# Substitutions in a nanobody against a DUF2218 protein

A tryptophan, the only one in its chain, lay midway along a valine-rich strand at the site considered here. The target was a DUF2218 domain-containing protein from Actinomycetes, and the binder was a nanobody (VHH). All structures and outcomes came from computed models and their scores, not from experiment.

Target sequence: MPHHLLTAHADVATDAPARYAKQLLAHLGRKLEFTTHGATSTARIGDATAEVTIGDGVLTLRATSADEQGLATVEDVLGRHLESFGQRAGLVVTWVRTPTVDAEEPA

Starting nanobody: QWQLVESGGGLVQAGGSLRLSCTASGFISSLRLSGWYRQTAGNEREWVAFIYGNGRISYADSVKGRFTISRDNAKNTVYLQMNSLKPEDTAVYYCAARSSDSTYLSWGQGTPVTVSS

The two are predicted to dock like this:
């Protein structure tokens, strides 16, 4: 009975979103099975879900998991590889979590 | 632990301007990314403008040509100059930063901006 899915997204601004998506998917696809529907490609990492969406001037990464550790794993796998591929261009992956089960102390 | 303090929000008429400021407790020259998000009720925070550690600047399409991000390393401050404001720009604006030794953003408390028609 799932009722507390954690999600995170990162919008990565780039003038080459399709090229970085192709590079990311090709590399990760050696170990993960991506299924593509339209501009979005999806794979499981453990019990969590990773999504890569090609937009206009932006590459959006999304993570969904039942627990924080699974969420953090997807964030790490997607984020570190994309930052590595985009190092020369200075790509930085910035994760925004929703809904928050507080990783941060409430005020 | 990074602390970020925003200022400059408020009420403005459509077509007007506001300048937001965000002062950091650490050296902003050590940040991989600093910038601004905004959020309306019931929606995810959306990015507005970023300055990266290498100096590159990115804007969301909805604000290109109207908003300008800049920073002053000596004052440890990031600015968002908002011109030609529209009612659709009404939101709580959050300063955000990511240091080189973290994978997560630090957030300011938010500053409300209301653009009346």

Residues are numbered sequentially along each chain, without an antibody numbering scheme. In the starting model, binder R32, L33, Y52 and R98 gathered around target V92, and both arginines formed salt bridges with target E83 on a nearby helix. Binder L33, Y37 and L105 met target T94, while binder Y37 and W107 covered target V96. Elsewhere on the nanobody framework, E44 paired with target R62 and W47 rested on target D11 and A13.

Each variant was made from, and compared with, the best design so far, called the template.

## 1. Y52→L and Y104→N

Combining Y52→L in CDR2 with Y104→N in CDR3 gave a variant predicted to bind far worse. Binder Y52 had rested against target V92, whereas Y104 had only grazed target E75 and R97. With both aromatic rings removed, the nanobody could not be placed reliably, and the loss could not be assigned to either substitution.

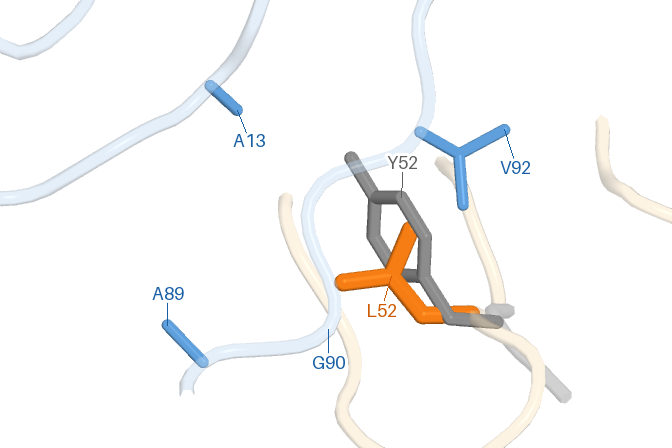
Y52→L laid onto the template's pose, with the old side chain gray, the new one orange, and target A13, A89, G90 and V92 blue. Only one of the repeated predictions is pictured each time, with dashes for its possible hydrogen bonds; the text goes by what most predictions agree on, which may be fewer bonds.

## 2. Y52→S

With Y52→S alone, the modelled interface deteriorated sharply. No dependable arrangement of the two proteins emerged. Serine keeps a hydroxyl but lacks the ring and reach of tyrosine, which suggests that covering target V92 required a larger side chain.

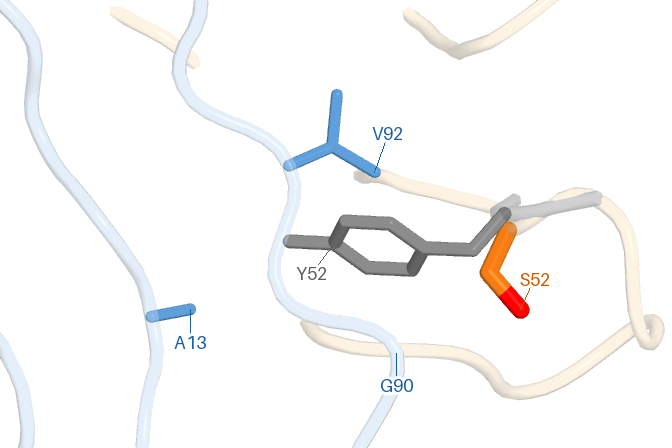
Y52→S laid onto the template's pose, near target A13, G90 and V92.

## 3. R56→K

The CDR2 substitution R56→K was far inferior by the score. The arginine had merely brushed target A13 and the stretch from A89 to L91, yet the lysine variant had no convincing binding geometry. Such light contacts did not explain the loss, although positive charge alone was evidently insufficient.

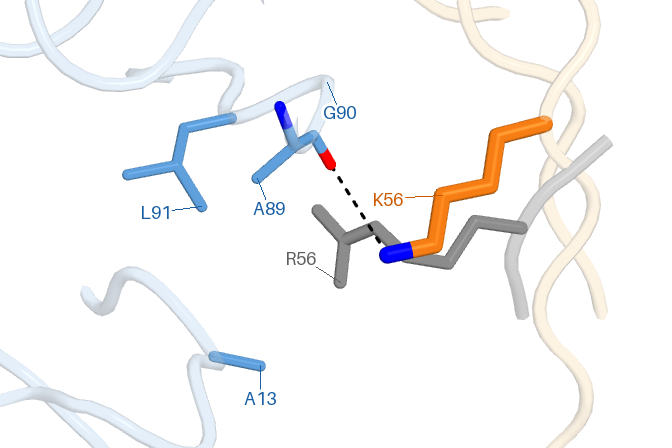
R56→K beside target A13, A89, G90 and L91.

## 4. R98→I and L105→I

Two CDR3 substitutions, R98→I and L105→I, together made predicted binding much worse. Binder R98 had paired with target E83, lain against V92 and hydrogen-bonded to the V93 backbone, while binder L105 had covered target T94. An isoleucine side chain can supply neither polar interaction, and its branching close to the backbone also makes it an imperfect replacement for leucine. The complex was too uncertain to show which change mattered.

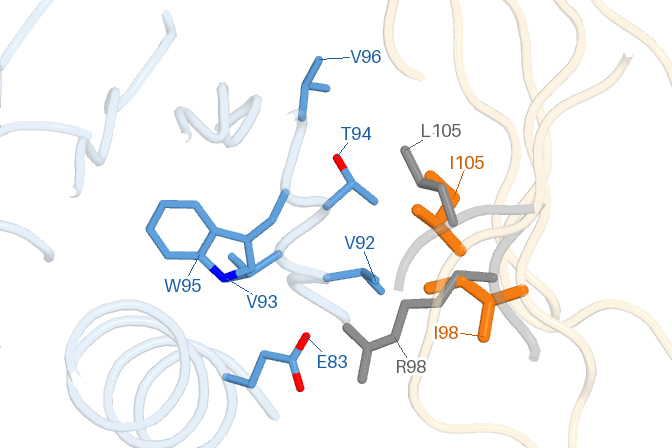
R98→I and L105→I superimposed on the template's pose, with target E83 and V92 through V96.

## 5. Y104→W

The variant carrying Y104→W was predicted to bind much worse. The tyrosine had made only glancing contact with target E75 and R97, and tryptophan left the nanobody without a well-defined placement. The larger ring may have fitted poorly, or the hydroxyl may have been missed, but the contacts did not settle this.

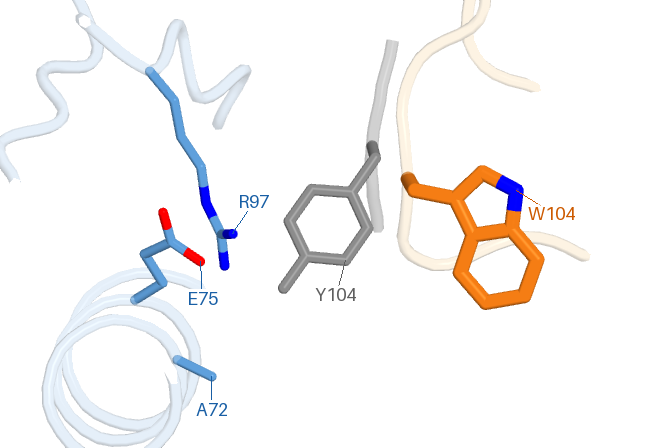
Y104→W near target A72, E75 and R97.

## 6. R56→I

R56→I caused a severe deterioration of the modelled interface. A short hydrocarbon replaced the long, charged side chain beside target A13 and G90, and no reliable complex resulted. Since lysine had also fared badly, the reach or hydrogen-bonding pattern of arginine's guanidinium group may have mattered.

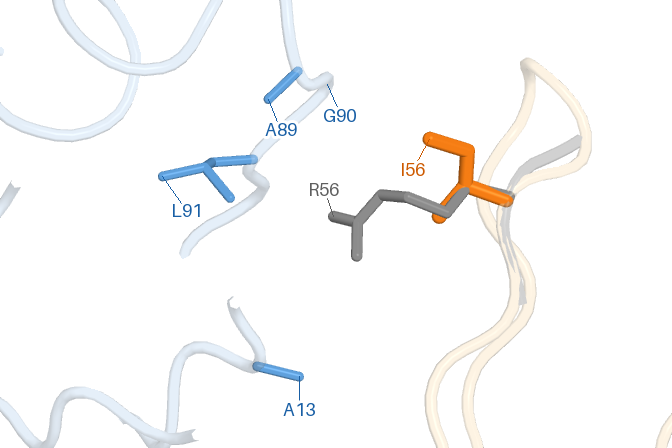
R56→I laid onto the template's pose, beside target A13, A89, G90 and L91.

## 7. R32→H

In CDR1, R32→H proved far inferior by the score. Arginine had served two purposes, forming a salt bridge with target E83 and packing against target V92. Histidine is shorter and mostly uncharged at neutral pH, so it probably could not do both, although its own contacts could not be established.

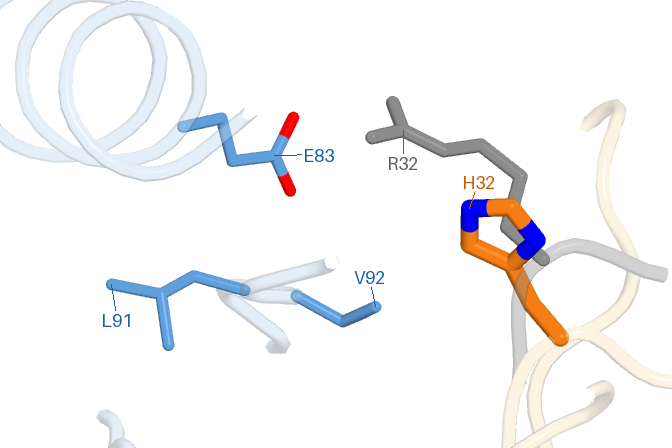
R32→H with target E83, L91 and V92.

## 8. Y104→R

Predicted binding was much worse after Y104→R. An arginine might in principle pair with target E75, but the tyrosine had also lain near the positively charged target R97. The model offered no trustworthy geometry, so repulsion and loss of the ring both remained possible explanations.

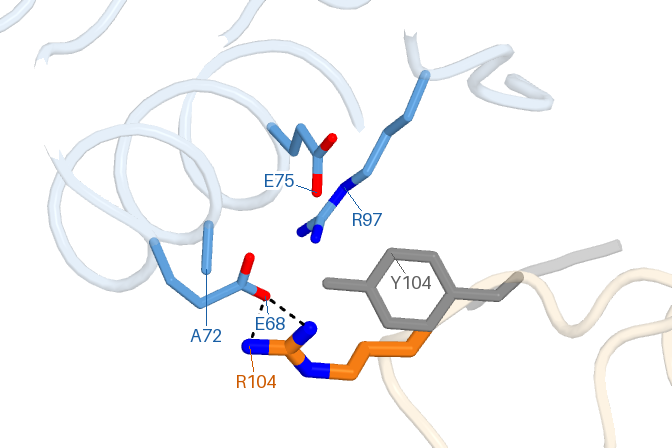
Y104→R among target E68, A72, E75 and R97.

## 9. R32→N

The modelled interface deteriorated greatly with R32→N. The nanobody's position became uncertain, as it had with histidine. Asparagine can donate hydrogen bonds but is short and neutral, which supported the inference that target E83 was best met by a long, positive side chain from this position.

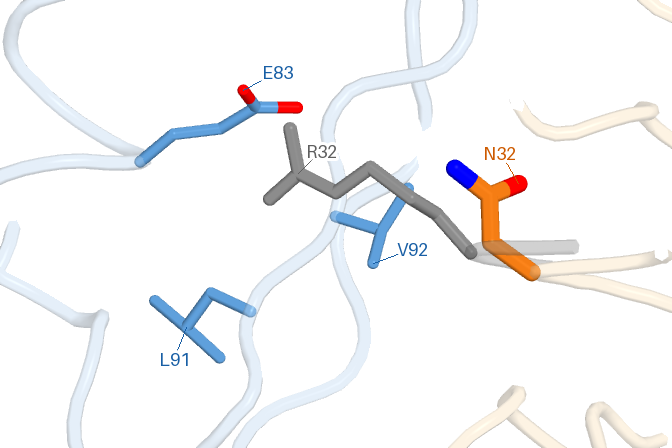
R32→N with target E83, L91 and V92.

## 10. F50→H and S58→L

The CDR2 pair F50→H and S58→L was predicted to bind far worse. Binder F50 had lightly touched target D11 and T94, and binder S58 had just reached target A13. One substitution made a ring more polar and the other added bulk, but their effects could not be separated, and no credible complex was obtained. The starting design remained the template.

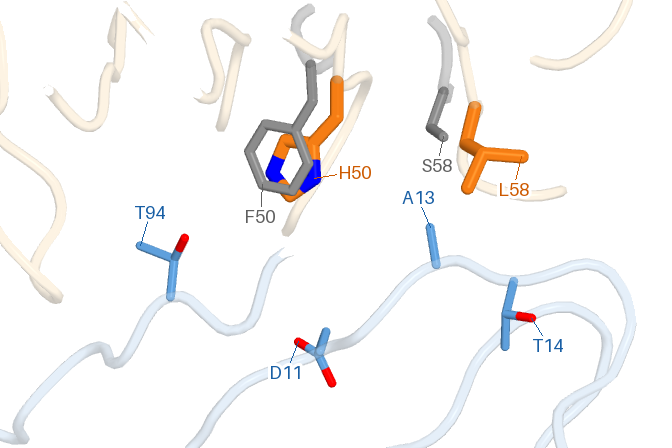
F50→H and S58→L near target D11, A13, T14 and T94.

## 11. R98→K

The CDR3 substitution R98→K was predicted to bind better. Lysine kept the packing against target V92 and the hydrogen bond to the target V93 backbone, but gave up the salt bridge with target E83. Further along the loop, binder Y104 now settled against target E75 and W95.

The slimmer side chain may have let CDR3 sit more favorably, and the lost salt bridge may have been dispensable because binder R32 still paired with the same glutamate. This variant became the template.

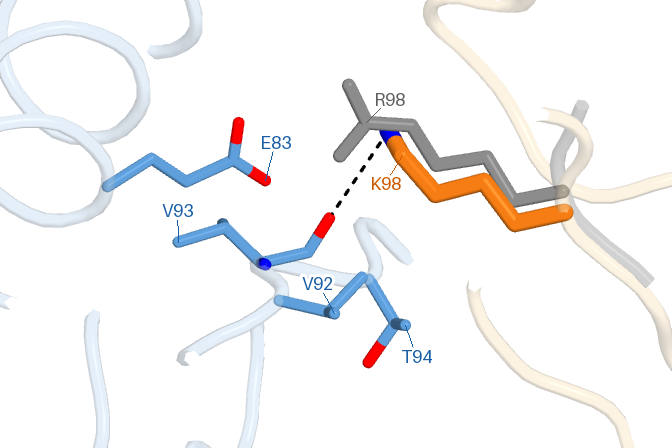
R98→K beside target E83, V92, V93 and T94.

## 12. F50→S and L105→V

Against the new template, F50→S with L105→V was far inferior by the score. Both substitutions shrank hydrophobic side chains near target T94, which binder L105 had covered and F50 had skimmed. Lost packing was a plausible cause, but the variant could not be positioned with confidence, and neither change was tested alone.

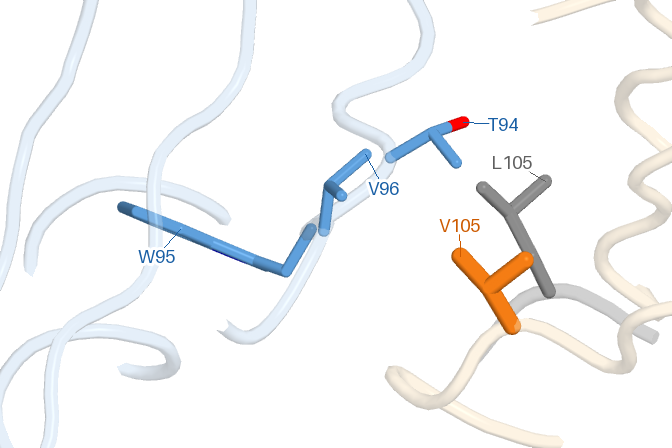
L105→V beside target T94, W95 and V96.

## 13. S58→A

With S58→A in CDR2, the modelled interface improved greatly. Alanine, like serine, made only slight contact with target A13, and the differences appeared elsewhere. Binder Y52 gained packing against target A13, and binder K98 against target T94. Meanwhile, binder L33 left target V92, and K98 lost its hydrogen bond to the target V93 backbone.

Removing a hydroxyl beside the target's alanine may have suited a tight, nonpolar space, although the local contact hardly explained so large a gain. A58 was carried forward with K98.

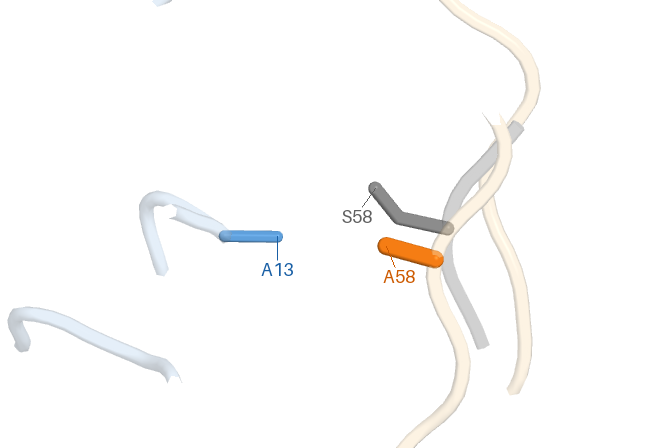
S58→A next to target A13.

## 14. F50→W

F50→W gave a variant predicted to bind much worse. The larger ring still only grazed target D11. Binder L33 regained contact with target V92, while framework Y37 lost its hydrogen bond to target T94. The added bulk therefore seemed to disturb its neighbors without making a useful contact of its own.

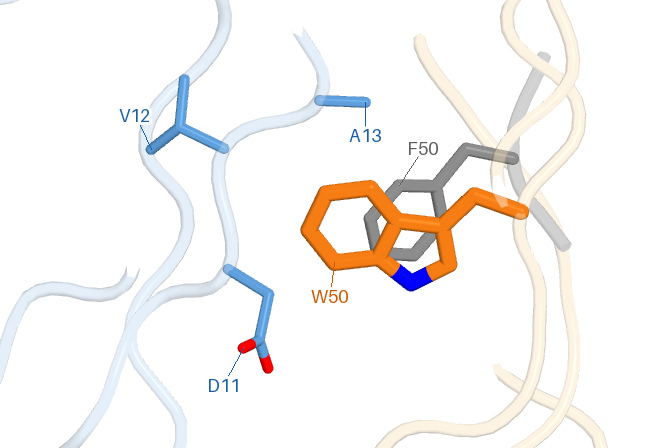
F50→W near target D11, V12 and A13.

## 15. R32→H

Repeated on the template containing A58 and K98, R32→H was again far inferior by the score. The arginine had still bridged to target E83 and leaned on target V92, and without it no clear binding mode emerged. The changes in CDR2 and CDR3 had apparently not relieved the dependence on this CDR1 residue.

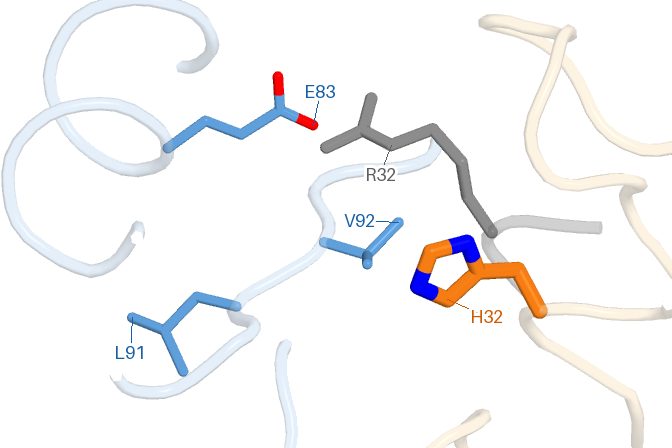
R32→H beside target E83, L91 and V92.

## 16. Y52→I and Y104→R

When Y52→I was combined with Y104→R, the modelled interface deteriorated severely. Both tyrosines were well engaged in this template. Binder Y52 lay against target A13 and V92 and hydrogen-bonded to the A13 backbone. Binder Y104 hydrogen-bonded to target E75 and R97 and packed against W95 and R97. Neither replacement offered a ring with a hydroxyl, which may explain why no reliable placement was found, though their separate contributions were unknown.

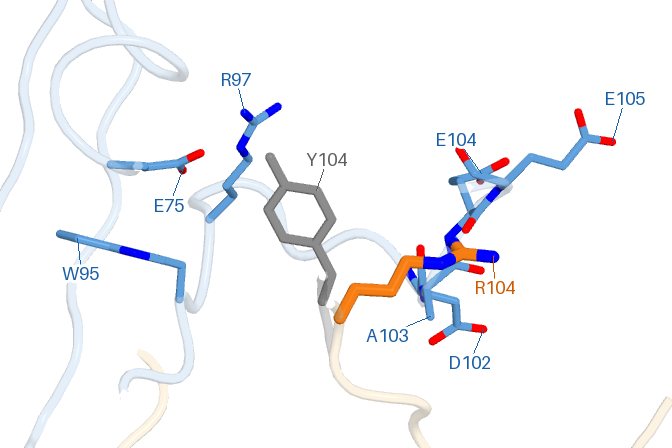
Y104→R laid onto the template's pose, with target E75, W95, R97 and D102 through E105.

## 17. L105→Y

The nanobody was predicted to bind far worse with L105→Y in CDR3. Leucine had fitted against target T94, whereas the tyrosine variant gave no dependable complex. A longer, rigid ring was perhaps difficult to accommodate against the strand. Isoleucine and valine had also appeared in poor variants, consistent with a preference for leucine's shape, but each had accompanied another substitution.

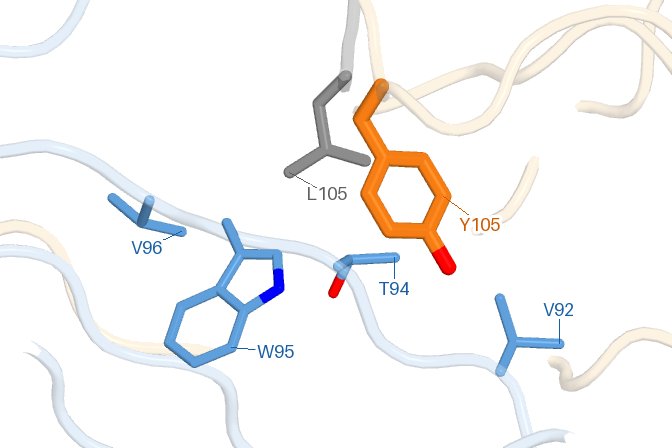
L105→Y superimposed on the template's pose, along target V92, T94, W95 and V96.

## 18. Y104→S

By the score, Y104→S was greatly inferior to the template. Serine made no persistent contact where tyrosine had engaged target E75, W95 and R97. The nanobody also shifted on the target, and binder K98 lost its packing against target T94. Together with the tryptophan and arginine variants, this suggested that the position needed tyrosine's particular combination of ring size and terminal hydroxyl.

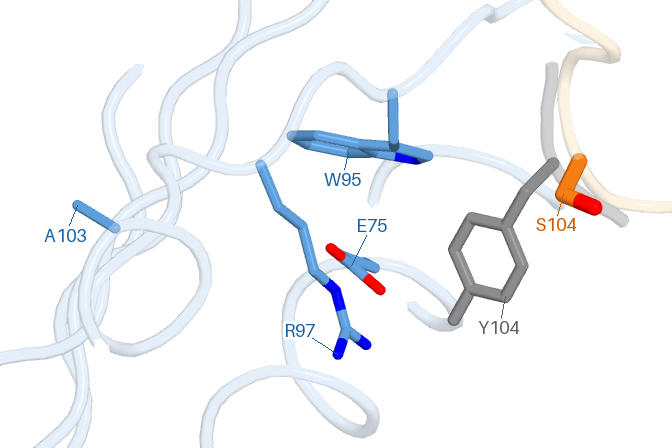
Y104→S with target E75, W95, R97 and A103.

## 19. D101→F and T103→I

The CDR3 substitutions D101→F and T103→I together improved the modelled interface. Neither original residue had held a steady contact. Binder F101 now rested on target P106, and binder I103 packed against target E75 and W95. The backbone of I103 also hydrogen-bonded to target T94 and to the backbone of target W95.

Nearby, binder S102 gained contact with target A103, and binder Y104 with target V101. Aromatic rings pack well on proline, and isoleucine suits the nonpolar face of tryptophan, so either substitution could have contributed. The hydrogen bond from binder Y37 to target T94 was lost, as in variant 14, indicating that it was not essential. Both substitutions were retained.

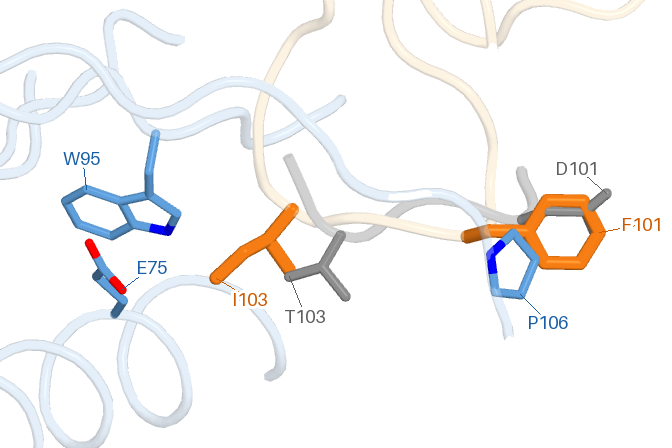
D101→F and T103→I with target E75, W95 and P106.

## The resulting design

The best design was variant 19, which carried S58→A, R98→K, D101→F and T103→I. It was predicted to bind far better than the starting nanobody, and its interface was modelled with confidence.

Final nanobody: QWQLVESGGGLVQAGGSLRLSCTASGFISSLRLSGWYRQTAGNEREWVAFIYGNGRIAYADSVKGRFTISRDNAKNTVYLQMNSLKPEDTAVYYCAAKSSFSIYLSWGQGTPVTVSS

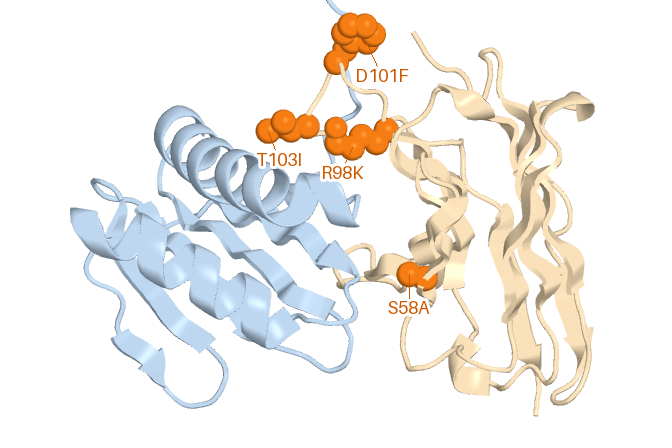
The whole final complex, with the target pale blue, the binder pale orange and the side chains that differ from the start as orange spheres.

## What the target wants from a binder

The predictions favored a binder that covered the target from V92 to R97 and met the glutamates beside that stretch. Binder position 32 needed a long, positive side chain for target E83 and V92. Tyrosine was preferred at binder position 52, against target A13 and V92, and at 104, among target E75, W95 and R97. Binder K98 and L105 covered target T94, while framework E44, W47 and W107 extended the interface across the strands.

The models also favored a small, nonpolar alanine at binder position 58 and the hydrophobic pair F101 and I103, which reached target P106 and W95.

They argued against shortening binder R32, replacing the tyrosine at 52 or 104, or enlarging F50 or L105. They also argued against treating lysine and arginine as interchangeable: lysine improved predicted binding at binder position 98, but made it far worse at 56, even though the arginine there had seemed only lightly engaged.